Our target is a HicB family antitoxin of a type II toxin-antitoxin system, from a Candidatus Aenigmatarchaeota archaeon.

Here is the target sequence: MIMQLTAIFKEEKEGGYSAYCSELGVASQGETVEEAKKNLIEACELYIESAKELGMIKDIKEELSTNSVLNGVISVSV

And here is the starting binder, a nanobody, numbered sequentially along its chain: QVQLQESGGGLVQPGGSLRLSCAASGFTSSINLGRWYRQAPGEEREFVAFIDKISGNANYADSVKGRFTISRDNGKNTLYLQMNSLKPEDTAVYFCVAAASRSSYSWGQGTQVTVSS

Predicted starting complex, target first:
């Protein structure tokens, strides 16, 4: 089964990138965006396997199928 | 390529607490997930908890929810299991596991936890 998940990437001050999947609460990092993405995919797959071992995969699928992820931009005064 | 060493096991009375530690060395940057398993004599190994190394997101078996807390300190490359409100049925050898991928796991040697009056 293929699941579509959200990845958010952030360039780090010290160099490299962090990546975050909000749906699973999984993070990763890499020297490039491409590396961080590959690492996030591996981490998410491992998370899902671990959730299967705890009997949680039905709950994860139900959670993802009923929730939407929306992204937006806001302006704030500083 | 990752070596794991558990510590903190011992004998404790029912209702007591223990904190297990698992120090990782070697190629620790590859670790994505930390896990704890346990195995009582004559029983199958039971998955207890896992934590995402970077985010700290943690999940637990129903048998330990509310009593056990998995955590990590990435600066020390150490995984923890805080065990509170211990019961005799928690008696087991506890193993830490570091997972880099679905096919790359490293296991510790185990630490004995005994809960008895």
């Amino acid at each position: 089964m293929i699941m579509q998940l959200t990845a958010i990437f952030k360039e780090e001050k010290e160099g490299g990138y962090s990546a975050y999947c909000s749906e699973l609460g999984v993070a990763s990092q890499g020297e490039t965006v491409e590396e961080a993405k590959k690492n996030l995919i591996e981490a998410c797959e491992l998370y899902i396997e671990s959730a299967k071992e705890l009997g949680m995969i039905k709950d994860i699928k139900e959670e993802l199928s009923t929730n939407s992820v929306l992204n937006g931009v806001i302006s704030v005064s500083v | 390529q990752v070596q794991l060493q558990e510590s903190g096991g011992g004998l404790v009375q029912p209702g007591g607490s223990l904190r297990l530690s698992c120090a990782a060395s070697g190629f620790t940057s590859s670790i994505n997930l930390g896990r704890w398993y346990r195995q009582a004599p004559g029983e199958e190994r039971e998955f207890v908890a896992f934590i995402d190394k970077i985010s700290g997101n943690a999940n637990y078996a129903d048998s330990v929810k509310g009593r056990f807390t998995i955590s990590r300190d990435n600066g020390k490359n150490t995984l923890y299991l805080q065990m509170n409100s211990l019961k005799p049925e928690d008696t087991a050898v506890y193993f830490c596991v570091a997972a880099a991928s679905r096919s790359s796991y490293s296991w510790g040697q185990g630490t004995q936890v005994t809960v008895s009056s």

Nothing here has been measured at the bench: the structures and the effects on binding all come from computation.

Let's begin with S55G. The binder's Ser55, in CDR2, hydrogen bonds to the backbone of the target's Gly25. The predicted verdict on binding: worsened. The variant has no reliable docked position. Glycine removes the hydroxyl and loosens the loop, and either could be the trouble. The starting design remains our template, the best so far, on which each variant is built.

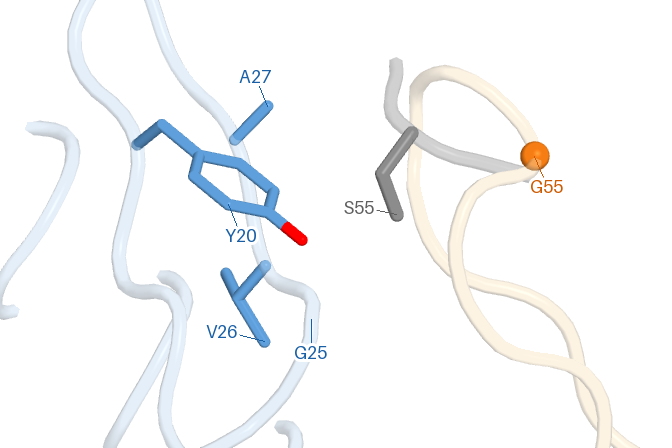
S55G laid onto the earlier design's pose near target Gly25, Val26 and Ala27, with the old side chain gray, the new one orange and target residues blue. Each close-up shows one of several predicted models, with close polar atoms joined by dashes; the text goes by what most predictions agree on, which may be fewer bonds.

Now Y105K, in CDR3, where the binder's tyrosine hydrogen bonds to the target's Glu49. What this mutation does, basically, is leave predicted binding about where it was. The lysine forms a salt bridge with the same glutamate, so we seem to have traded one polar contact for another of similar worth. We keep the tyrosine.

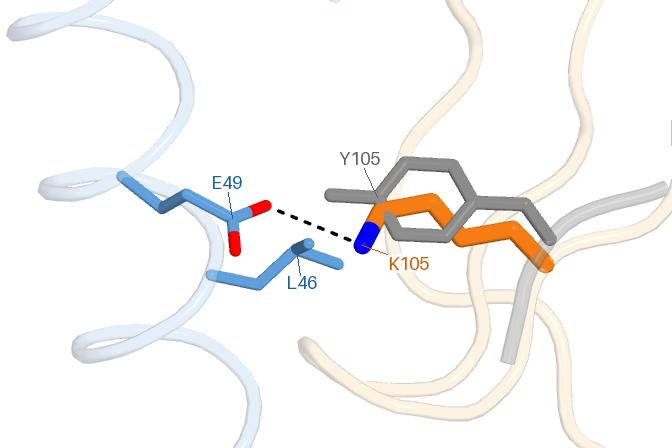
Y105K beside the target's Leu46 and Glu49.

Take G34Y, in CDR1. This glycine has no lasting contact with the target. The binder bearing G34Y is predicted to engage the target more tightly than the template does. The tyrosine makes no lasting contact either, although the binder's framework Tyr37 now rests against target Glu53. Perhaps the ring steadies the nanobody itself, but the contacts don't settle that. This variant becomes the template.

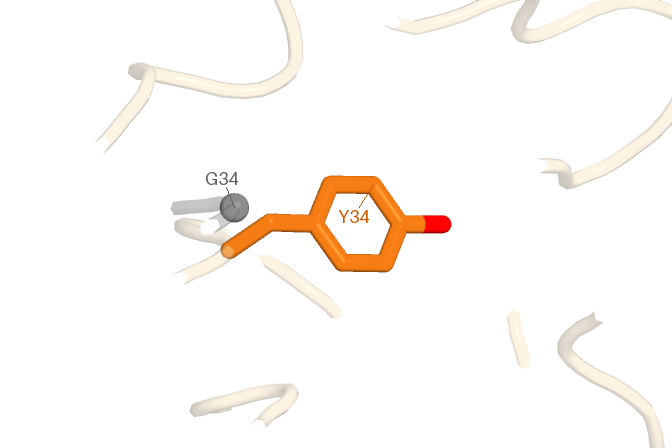
G34Y, with no target residue close enough to be drawn.

Over in CDR2 we have N57D. The binder's Asn57 hydrogen bonds to the backbone of the target's Leu24. When N57D is introduced, the modelled complex is weaker, with no dependable placement for the binder. Aspartate has nearly the same shape, but it cannot donate a hydrogen bond, and its charge would sit poorly against backbone carbonyls. Asn57 stays.

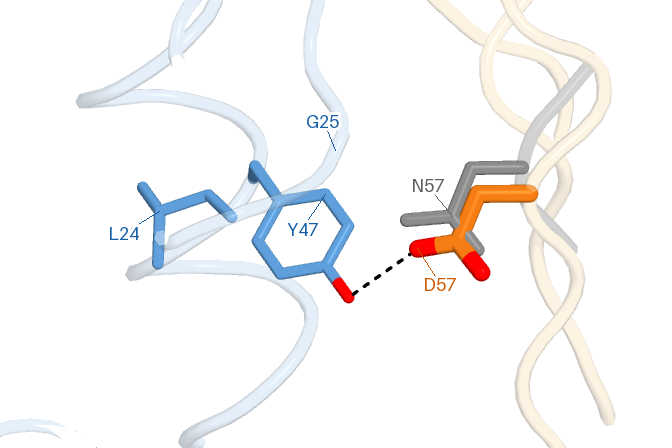
N57D with the target's Leu24, Gly25 and Tyr47.

Next is F50I, also in CDR2. The binder's Phe50 lies against a largely nonpolar helical patch on the target: Tyr47, Ser50, Ala51 and Leu54. The computed verdict on binding: much worse. No convincing pose emerges. Isoleucine is hydrophobic too, so the patch presumably needs something more particular, such as the reach and flat face of the ring. We hold on to Phe50.

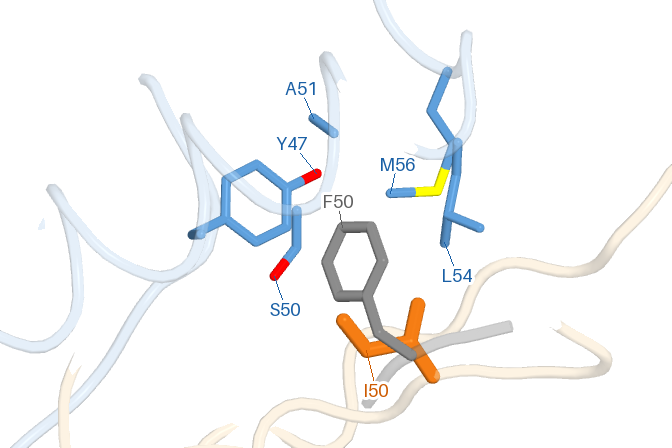
F50I at the target's Tyr47, Ser50, Ala51, Leu54 and Met56.

Further along CDR2 comes N59Y, at an asparagine that touches the target's Met56. What N59Y does is reduce predicted binding, and the binder's position becomes uncertain. An aromatic ring can be a good partner for methionine, but there may be too little room for one here. The template is unchanged.

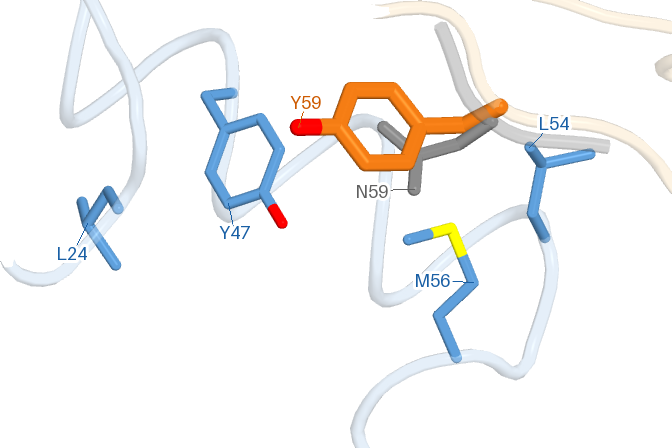
N59Y near the target's Leu24, Tyr47, Leu54 and Met56.

Back to CDR3 for S101V. The binder's serine only grazes the target's Leu46. With S101V, the binder is expected to hold the target about as tightly as the template does. The valine meets target Glu42 and binder Tyr105 picks up target Leu46, while binder Tyr37 loses its packing on Glu53. These shifts may simply cancel, and we leave the valine behind.

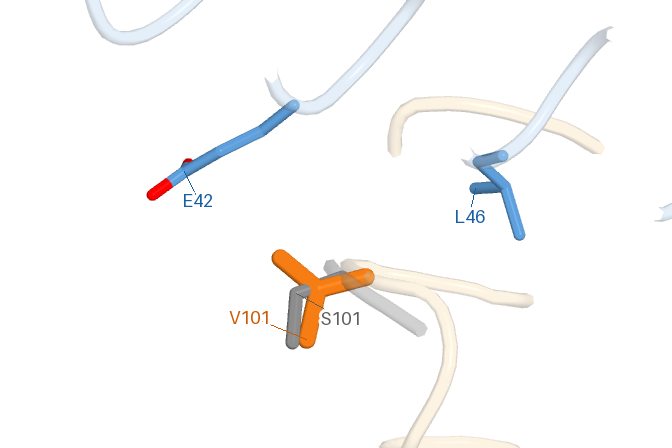
S101V beside the target's Glu42 and Leu46.

Now consider F50G, at the binder phenylalanine that covers the target's Tyr47, Ser50, Ala51 and Leu54. Once it is introduced, the predicted complex is far weaker, and there is no trustworthy pose to inspect. With the side chain gone altogether, that patch is probably left uncovered. Phe50 remains.

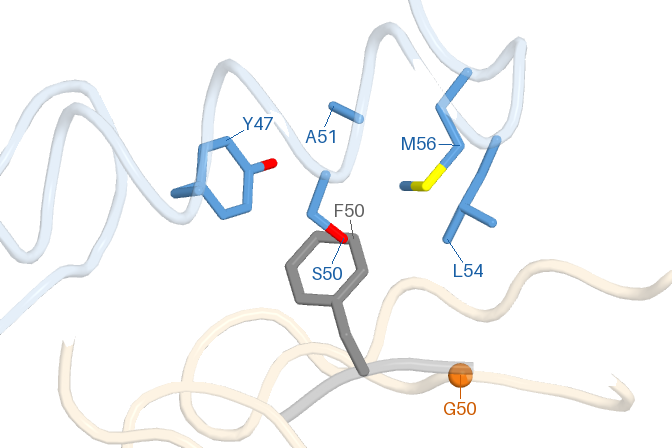
F50G at the target's Tyr47, Ser50, Ala51, Leu54 and Met56.

Two positions along is D52N. In the template, the binder's Asp52 sits against Val26, on a strand of the target. The modelled verdict on binding: improved. The asparagine keeps that contact and hydrogen bonds to the backbone of target Ala27, while binder Ser55 settles onto both residues. A neutral amide can donate as well as accept hydrogen bonds, and costs less to bury than a carboxylate, which plausibly suits this strand. We carry D52N forward.

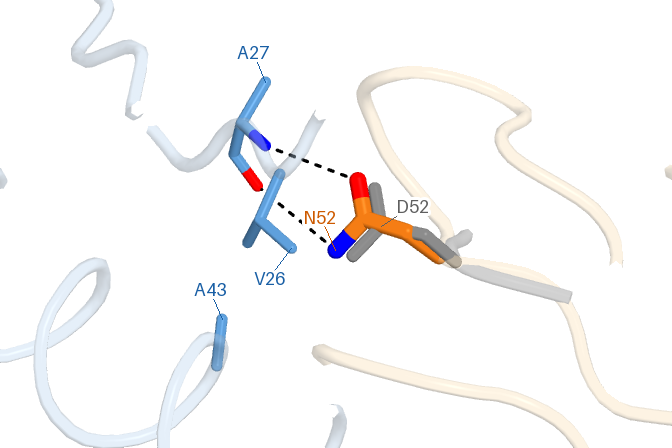
D52N with the target's Val26, Ala27 and Ala43.

Here are two mutations together, I54F in CDR2 and R102L in CDR3. The binder's Ile54 lies along the target's Ala27, Ser28 and Gln29. Its Arg102 lies across target Glu45, Leu46 and Glu49, with a salt bridge to Glu45. What the pair does, basically, is boost predicted binding.

Each new side chain touches the same residues as the old one, though the salt bridge is gone. Binder Asn32 gains a hydrogen bond to target Ser28, binder Tyr105 exchanges its bond to Glu49 for packing on Leu46, and binder Ser55 loses the packing it just acquired. Better nonpolar coverage may outweigh the lost polar contacts, but we can't divide the credit between the mutations. Both enter the template.

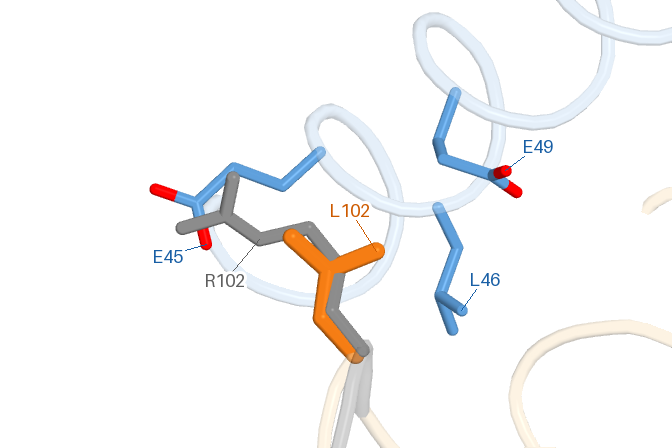
R102L against the target's Glu45, Leu46 and Glu49.

Then we have F54N, replacing the binder ring that now spans the target's Ala27, Ser28 and Gln29. The binder bearing F54N is predicted to engage less tightly than the template. Asparagine reaches only Ala27 and Ser28, and binder Asn32 loses its bond to Ser28, although binder Ser55 regains target Val26. A broad side chain seems to cover this strand better than a small polar one, so Phe54 stays.

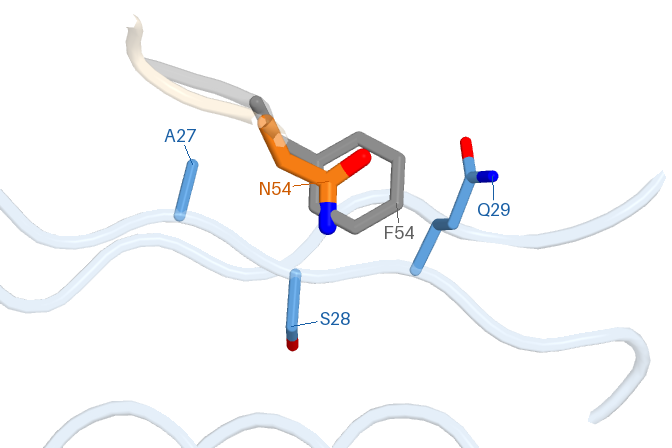
F54N along the target's Ala27, Ser28 and Gln29.

Let's turn to N32K, in CDR1. The binder's Asn32 hydrogen bonds to the target's Ser28 and touches Ala43. When the lysine goes in, the computed complex is essentially no different in strength. The Ser28 bond is gone, but the longer chain runs along target Asn39, Ala43 and Leu46 and forms a salt bridge with Glu42. That looks like fair compensation and no more, and we keep Asn32.

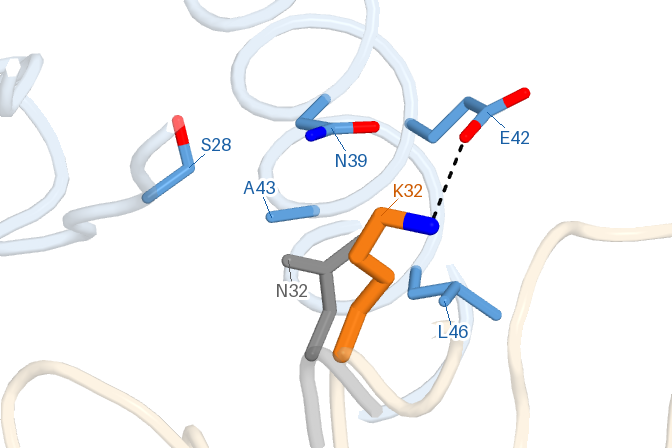
N32K among the target's Ser28, Asn39, Glu42, Ala43 and Leu46.

Another pair is N52D with F54T. The binder's Asn52 touches target Val26 and bonds to the Ala27 backbone, while its Phe54 covers Ala27 through Gln29. The predicted verdict on binding: worsened.

The aspartate only brushes target Val26 and Tyr47. The threonine hydrogen bonds to the Ala27 backbone but packs on that residue alone. Binder Asn32, Leu33 and Arg35 gain packing on the target's helix, while the bond from Asn32 to Ser28 and the contact of binder Tyr105 with Leu46 disappear. A looser hold on the strand would fit what we saw earlier at both positions, though we can't say how much each mutation costs here. Neither is kept.

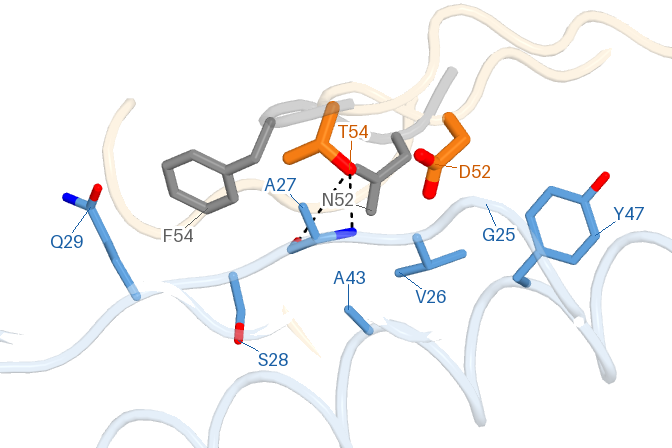
N52D and F54T with the target's Gly25 through Gln29, Ala43 and Tyr47.

Now F50W. In the current template, the binder's Phe50 contacts the target's Tyr47, Ser50, Ala51, Leu54 and also Met56. What tryptophan does is sharply reduce predicted binding, leaving no credible pose. It is aromatic, but its double ring is probably too large for the space. Taken with isoleucine and glycine, this suggests a site that is particular about both size and shape. The template stands.

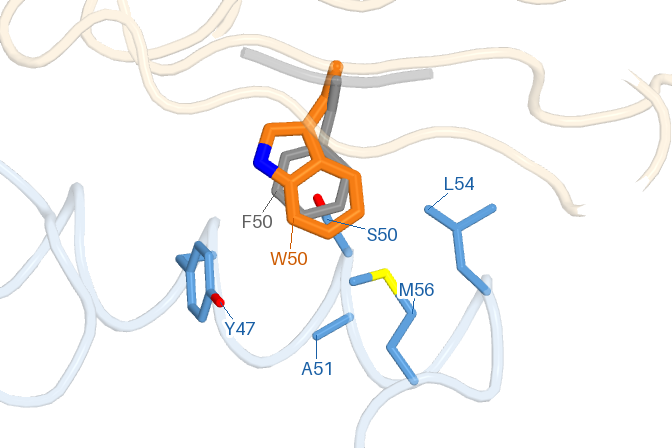
F50W at the target's Tyr47, Ser50, Ala51, Leu54 and Met56.

In CDR1 we come to L33E, where the binder's leucine leans on the target's Leu46. The binder bearing L33E is expected to engage the target more tightly than the template does. Glutamate still packs on Leu46 and adds a hydrogen bond to target Ser50, while binder Arg35 loses its salt bridge to target Glu53. The likely attraction is that the side chain does two jobs, with a nonpolar stem for the leucine and a polar tip for the serine. This becomes our template.

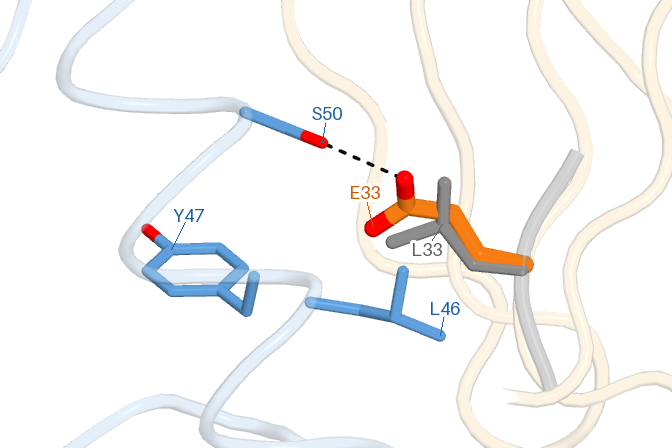
L33E beside the target's Leu46, Tyr47 and Ser50.

Next door is N32T, at the binder asparagine that bonds to the target's Ser28 and rests on Ala43. With this mutation in place, the modelled complex is weaker. Threonine touches target Ala43 and Leu46 but misses Ser28. Binder Arg35 recovers its salt bridge to Glu53, and binder Ser101 loses contact with target Glu42. Lysine also gave up the Ser28 bond, but it brought a salt bridge of its own, and threonine seems too short to compensate that way. Asn32 is retained.

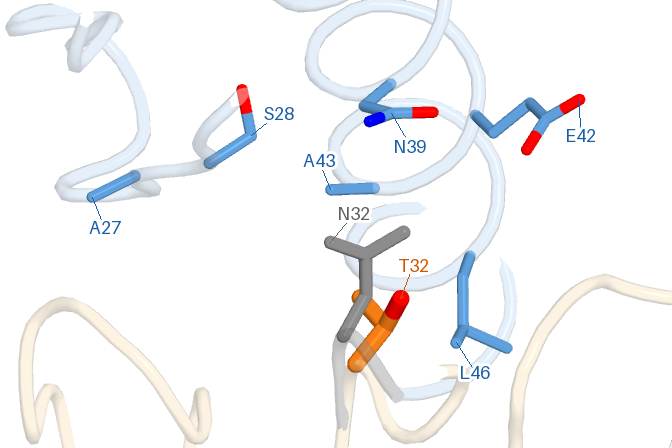
N32T near the target's Ala27, Ser28, Asn39, Glu42, Ala43 and Leu46.

And now F50T, at the binder ring that contacts the target's Tyr47, Ser50, Ala51, Leu54 and Met56. The computed verdict on binding: worsened. Threonine just skims Ser50 and Leu54, and binder Glu33 and Arg35 both lose hydrogen bonds to target Ser50. New bonds form from binder Asn32 and Arg35 to the target's backbone, and from binder Tyr105 to Glu49, but apparently they can't replace the ring's packing. The contacts don't explain why the drop is milder than with the other replacements here. We keep Phe50.

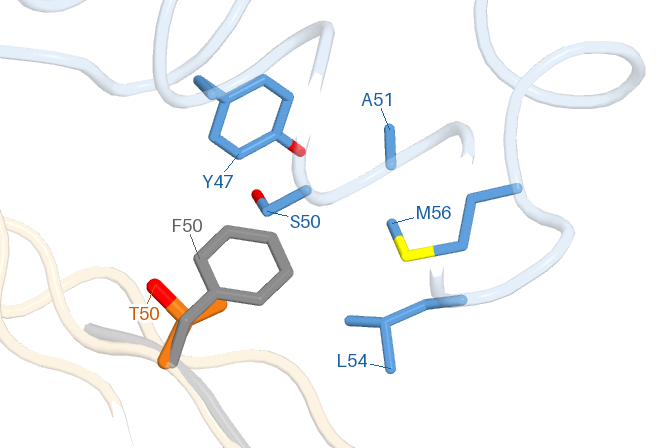
F50T at the target's Tyr47, Ser50, Ala51, Leu54 and Met56.

So our best design carries L33E, G34Y, D52N, I54F and R102L. It is predicted to bind far better than the starting nanobody, with a confidently modelled interface.

Here is its sequence: QVQLQESGGGLVQPGGSLRLSCAASGFTSSINEYRWYRQAPGEEREFVAFINKFSGNANYADSVKGRFTISRDNGKNTLYLQMNSLKPEDTAVYFCVAAASLSSYSWGQGTQVTVSS

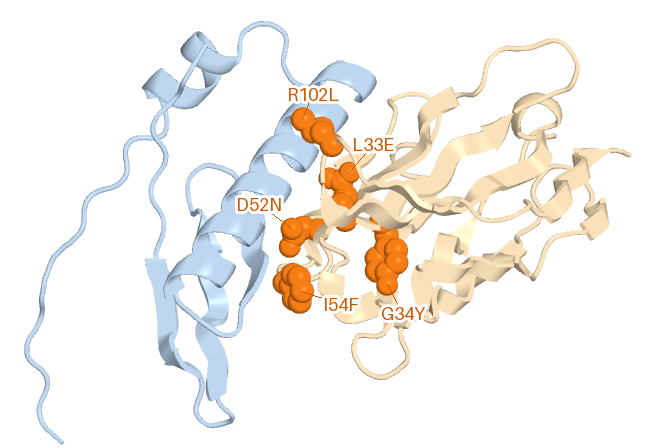
The whole final complex, with the target pale blue, the binder pale orange and the side chains that differ from the start as orange spheres.

What does this target want from a binder? Above all, the predictions favor phenylalanine at binder position 50, over the target's patch from Tyr47 to Met56, with the binder's framework Phe47 alongside. Along the target's Leu24 to Gln29, they favor neutral, backbone-bonding side chains at binder positions 52, 55 and 57, and a broad nonpolar one at 54.

Around the target's Leu46, the favored binder has Glu33 reaching to target Ser50, Asn32 bridging to target Ser28, and leucine at 102, though that leucine only ever arrived together with Phe54. Tyrosine at binder position 34 also helps in the models, apparently indirectly.

In the binder, the predictions argue against replacing Phe50, and against aspartate at 52 or 57, small polar residues at 54, glycine at 55, tyrosine at 59 and threonine at 32. And although the target's helix is rich in glutamates, salt bridges to them bring no evident advantage: lysines that add one leave predicted binding about level, and two of the improved variants give one up.